The binder covered a patch of loops, short strands and a little helix on a CENP-V/GFA domain-containing protein from Gammaproteobacteria. The loops were rich in glycine and proline, offering both exposed backbone and small nonpolar surfaces. Every structure and binding effect described here was computed, not measured.

Target: MLSGSCLCGAVSYEIDAPIESASHCHCSQCRKAHGAAFATYGKVRREAFRYVAGADAVAEYHSSPGVTRTFCRHCGSNLQWLGGNEDPTYTSIALGTLDSPLPSVAQRHIYVGSKADWYVIADDLPQEHQY

Starting binder: GREKIYELIMNADYEDEEAIEEVYDEILEEISKAPAEEQLEIGLEFMFIMYEELKEAIAEGASPEEIAKHKKRYNLMFNVSQELIDRRDAALRQ

The 94-residue minibinder laid helix 3 against the target's S64–G66 turn and G84. Helix 4 ran from target N85, across V67, W81 and Y111, to S28 and Q29, while helix 2 reached target Q130. Each design modified the best so far, the incumbent.

Versus the starting binder, E52I with I85F was predicted to bind about equally well. Binder position 52 had no lasting target contact in either form, and phenylalanine at 85 rested on target Q29 as isoleucine had. Neither change was kept.

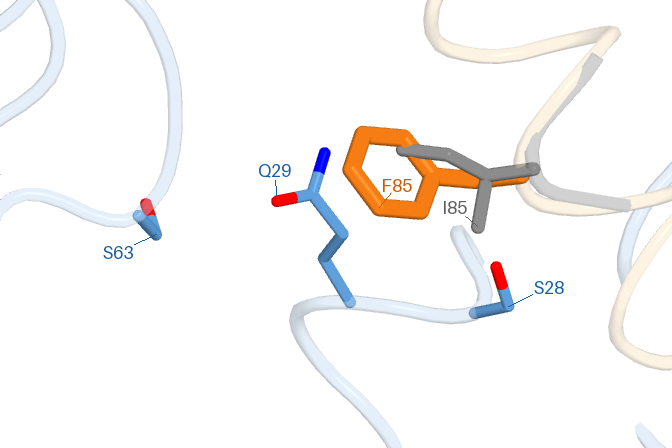
I85F beside target S28, Q29 and S63, with the old side chain gray, the new one orange and target residues blue. Dashes in these pictures mark polar contacts in a single prediction; the text counts only contacts that most of the models share.

L44Y improved predicted binding. In helix 3, leucine had only grazed target S64 and P65, whereas tyrosine settled against both, probably because its longer, flat side chain suited the proline ring. Although binder D89 lost its hydrogen bond to target S28, this design became the incumbent.

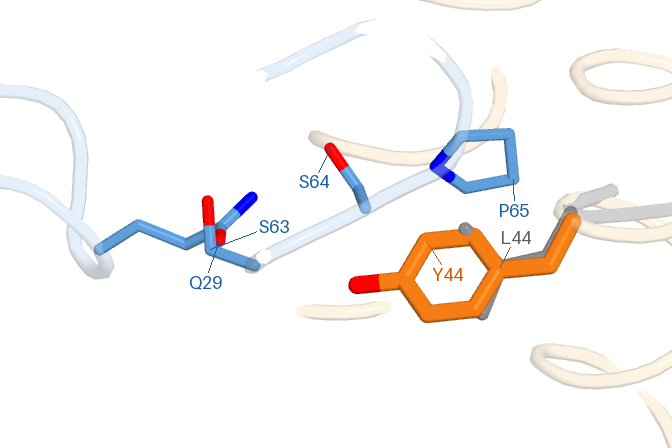
L44Y beside target Q29, S64 and P65.

Swapped into the incumbent, N75E impaired modelled binding. The helix 4 asparagine had packed against target N85 and hydrogen-bonded to it, while glutamate scarcely met it. New packing elsewhere on target Y131 apparently could not compensate, and N75 stayed.

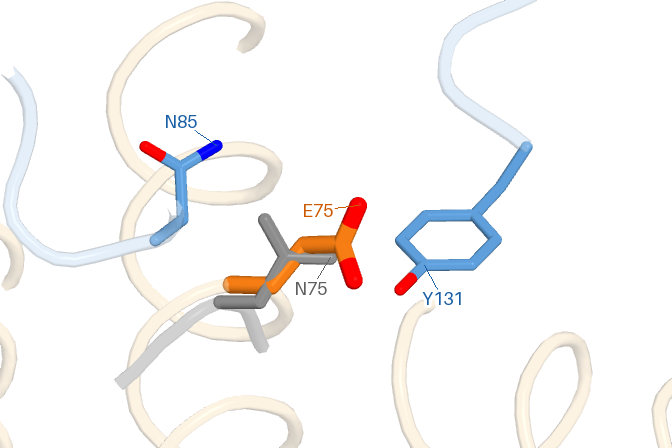
N75E beside target N85 and Y131.

From what the model said, Y44L with M47A likely diminished binding greatly. Leucine gave up the close fit on target S64 and P65, and alanine kept P65 but lost methionine's contact with S64. Shortening both probably left this turn poorly covered, and the pair was dropped.

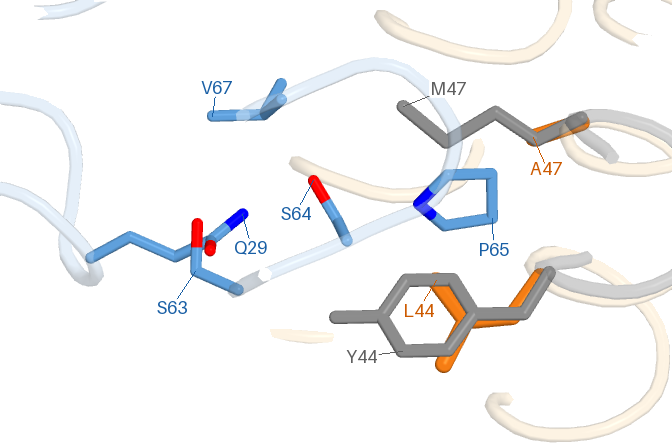
Y44L and M47A beside target S64, P65 and V67.

On this prediction, Y44I, K71M and Y74F together would make binding weaker. Isoleucine lost target S64. Methionine and phenylalanine packed against the target loops but gave up hydrogen bonds to the backbone of E86 and P65, respectively. Nonpolar contact may have been a poor substitute there, though no change was isolated. None was retained.

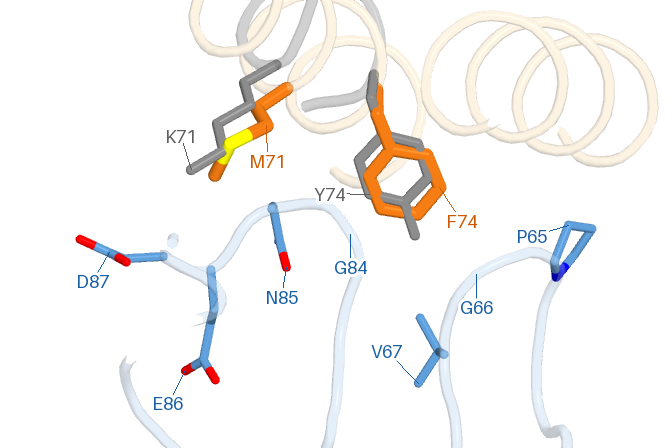
Y74F and K71M beside target P65, G66, N85 and E86.

Versus the incumbent, N75L with F78R was predicted to bind worse. Leucine lost the hydrogen bond to target N85. Arginine bonded to target N85 and Y111 and still lay against W81, but lost phenylalanine's packing on V67, Y111 and Y131. A charge may have suited this largely nonpolar patch poorly, and the incumbent stood.

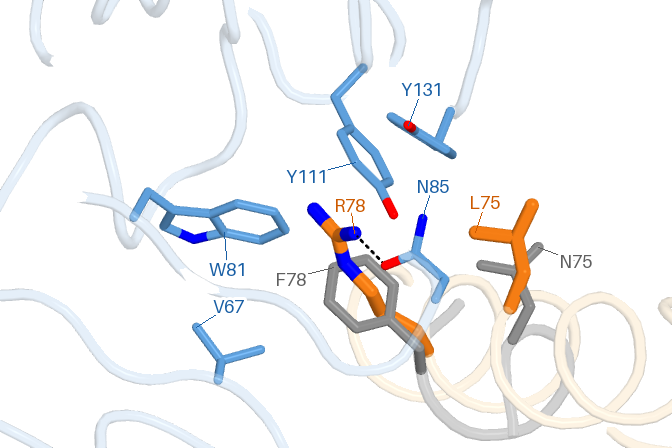
F78R and N75L beside target V67, W81, N85 and Y111.

Y74G with Q82L weakened predicted binding sharply. Glycine removed a ring that had covered target G66, G84 and N85, along with its hydrogen bond to the P65 backbone, and may also have loosened helix 4. Leucine traded a hydrogen bond to target Q29 for packing on C27 and Q29. Both were discarded.

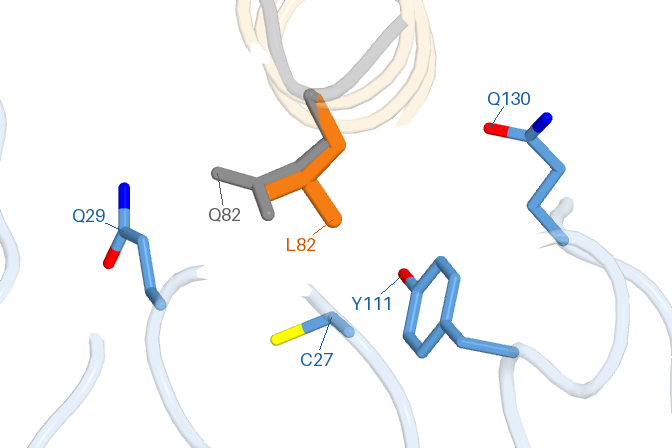
Q82L beside target C27, Q29 and Y111.

Swapped into the incumbent, N75D, F78L and D89H severely impaired modelled binding. The complex could not be placed reliably, so no new contacts explained the result. The changes had replaced the asparagine bonded to target N85 and the ring against target V67, W81, Y111 and Y131. They were not carried forward.

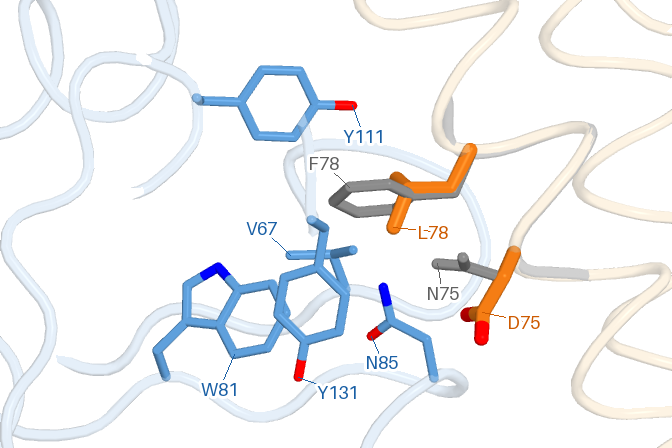
F78L and N75D, laid onto the incumbent's pose, beside target V67, W81, N85 and Y111.

According to the model, M47Q with K71R likely enhanced binding. Glutamine kept methionine's packing on target P65 and added hydrogen bonds to S64 and the P65 backbone. Arginine kept lysine's bond to the target E86 backbone, added another to the G84 backbone and lay along N85. Both plausibly satisfied exposed polar groups, and they entered the incumbent together.

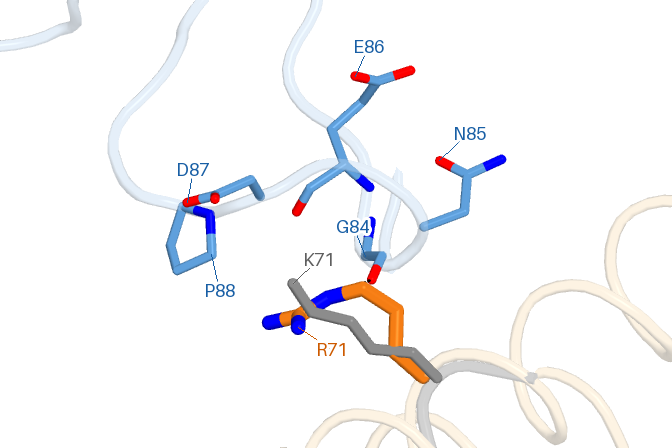
K71R beside target G84, N85 and E86.

On this prediction, L76M with E83Q would make binding essentially no different. Neither helix 4 position engaged the target consistently, before or after, and the incumbent was unchanged.

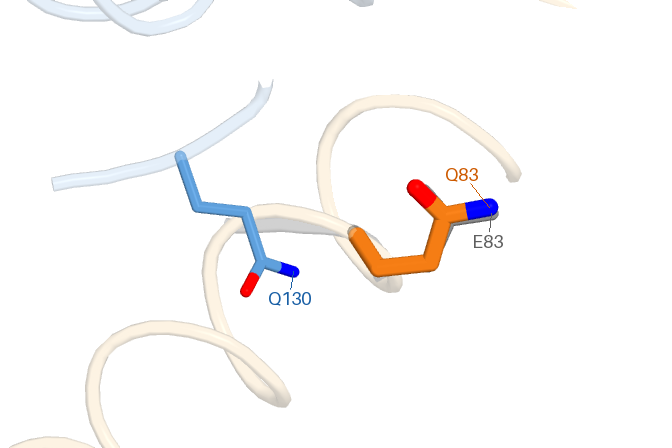
E83Q shown with target Q130.

Versus the incumbent, a design with E21S, L54W and L76R was expected to bind worse. Binder position 21 stayed off the interface, tryptophan added target P88 to leucine's contact with G84, and arginine merely brushed target Q130. These contacts did not explain the decline, and the changes were set aside.

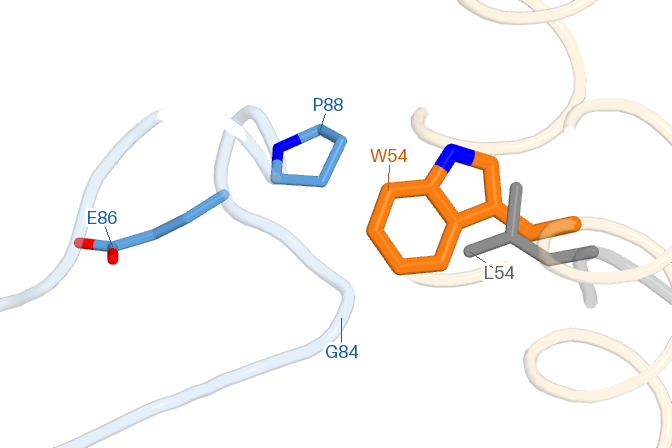
L54W beside target G84, E86 and P88.

L54R, F78Y and Q82H together improved predicted binding. Arginine still packed against target G84 and, unlike leucine, hydrogen-bonded to the backbone of G84 and E86. Tyrosine kept phenylalanine's contacts and added target Y131, while histidine exchanged a hydrogen bond to target Q29 for packing on C27, Q29 and Y111. Binder I58 and I67 also closed onto target P88. The credit could not be divided, and all three changes joined the incumbent.

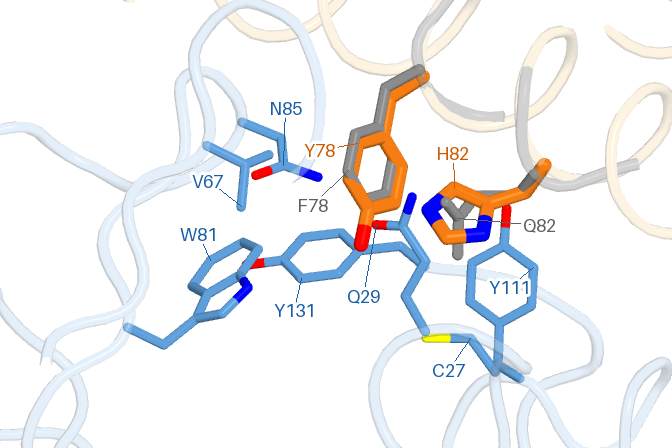
F78Y and Q82H beside target C27, Q29, W81, Y111 and Y131.

Swapped into the incumbent, R71Y with D89N impaired computed binding. R71 had by now lain along target N85, E86 and D87, of which tyrosine kept only D87. Position 89 remained marginal near target S28. Binder I58 and I67 left target P88, and binder H82 left target Q29, suggesting a looser overall fit. The pair was rejected.

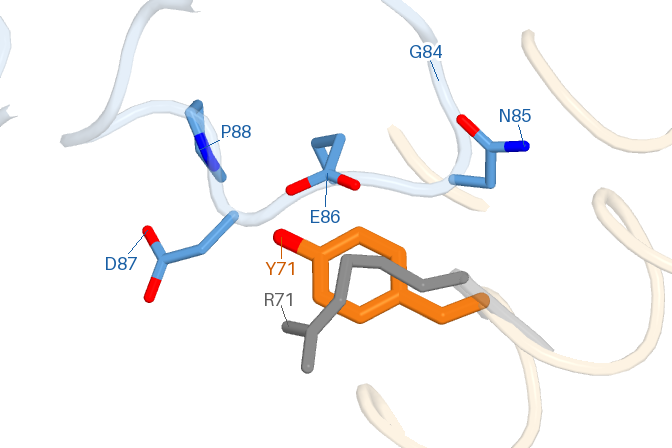
R71Y beside target N85, E86, D87 and P88.

From what the model said, R71Q likely diminished binding greatly. Glutamine hydrogen-bonded to the target G84 backbone but lost arginine's packing along N85–D87. Binder R54 also lost its bond to target E86, and binder I58 and I67 again left target P88. This lone change suggested that arginine supported its neighbours' hold on the loop, so R71 stayed.

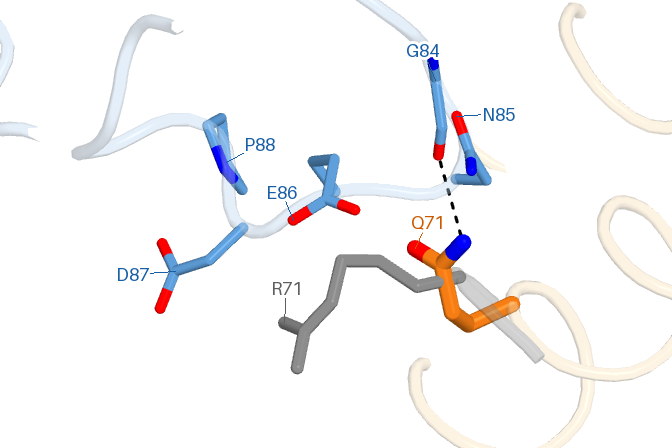
R71Q beside the target loop from G84 to P88.

On this prediction, Y44L, Q47S and R54L would together make binding weaker. Hydrogen bonds disappeared from position 44 to target Q29, from 47 to target S64 and P65, and from 54 to target G84 and E86. Packing on target P88 went too. The replacements presumably lacked the reach or polarity for these partners, and none was adopted.

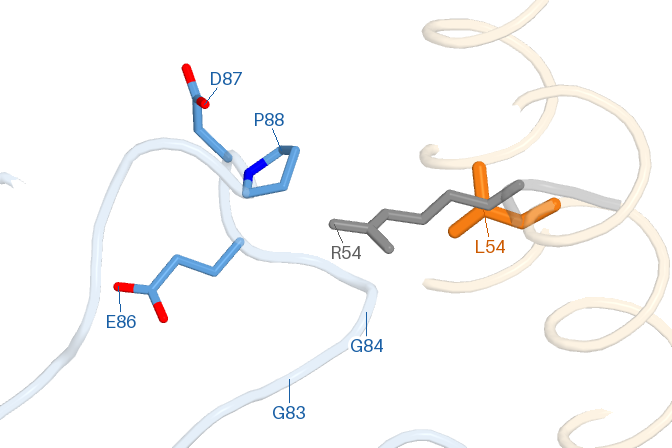
R54L beside target G84, E86 and P88.

Versus the incumbent, I85S was predicted to bind about equally well. Serine lost isoleucine's contact with target Q29, and binder Y44 lost its bond to that residue, while binder D86 regained a bond to target S28. As with phenylalanine earlier, position 85 seemed tolerant. Isoleucine remained.

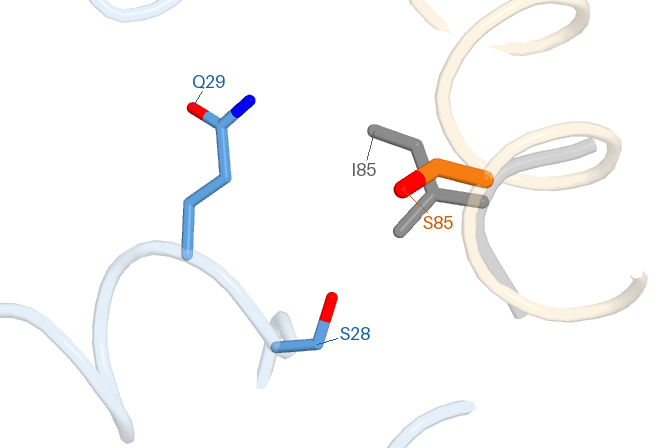
I85S beside target S28 and Q29.

Y24F with I67V had no appreciable effect on predicted binding. Phenylalanine still lay against target Q130 without tyrosine's hydrogen bond, and valine still reached target P88. The hydroxyl and the extra carbon appeared dispensable, and the incumbent stood.

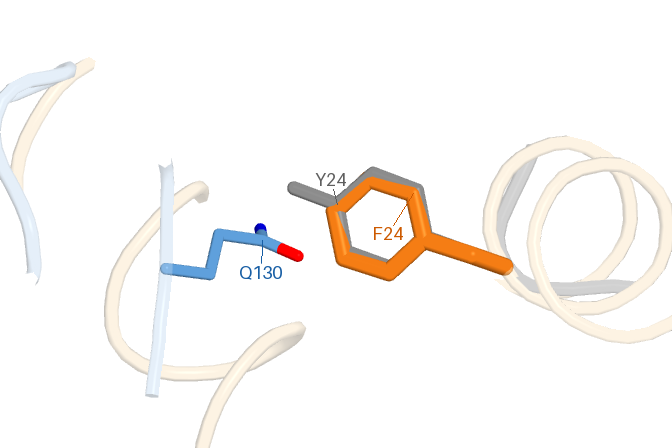
Y24F beside target Q130.

The best design overall carried L44Y, M47Q, L54R, K71R, F78Y and Q82H. It was predicted to bind far better than the start, with a confidently modelled interface.

Final binder: GREKIYELIMNADYEDEEAIEEVYDEILEEISKAPAEEQLEIGYEFQFIMYEERKEAIAEGASPEEIAKHRKRYNLMYNVSHELIDRRDAALRQ

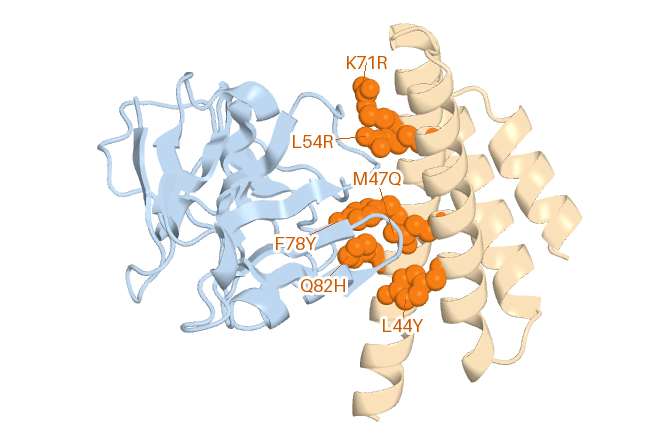
The whole final complex, with the target pale blue, the binder pale orange and side chains that differ from the start as orange spheres.

The predictions favored a binder that combined aromatic packing with hydrogen bonds to exposed target backbone. Around target S64 and P65, that meant tyrosine at binder position 44 and a long polar side chain, glutamine, at 47, alongside the ring and hydroxyl of Y74. Along the target's G84–P88 loop, it meant arginine at binder positions 54 and 71, with asparagine at 75 bonded to target N85. Over target V67, W81 and Y111, it meant an aromatic ring at binder position 78, with histidine nearby at 82. Single changes supported Y44, R71 and N75 most directly, while the other preferences rested on combined changes.

The predictions disfavored aliphatic residues at binder position 44, glutamate at 75 and glutamine at 71. They also went against combinations that shortened 47, stripped the hydroxyl or ring from 74, or removed the ring at 78. Binder positions 24, 52, 67, 83 and 85 tolerated the changes tried, with no predicted gain.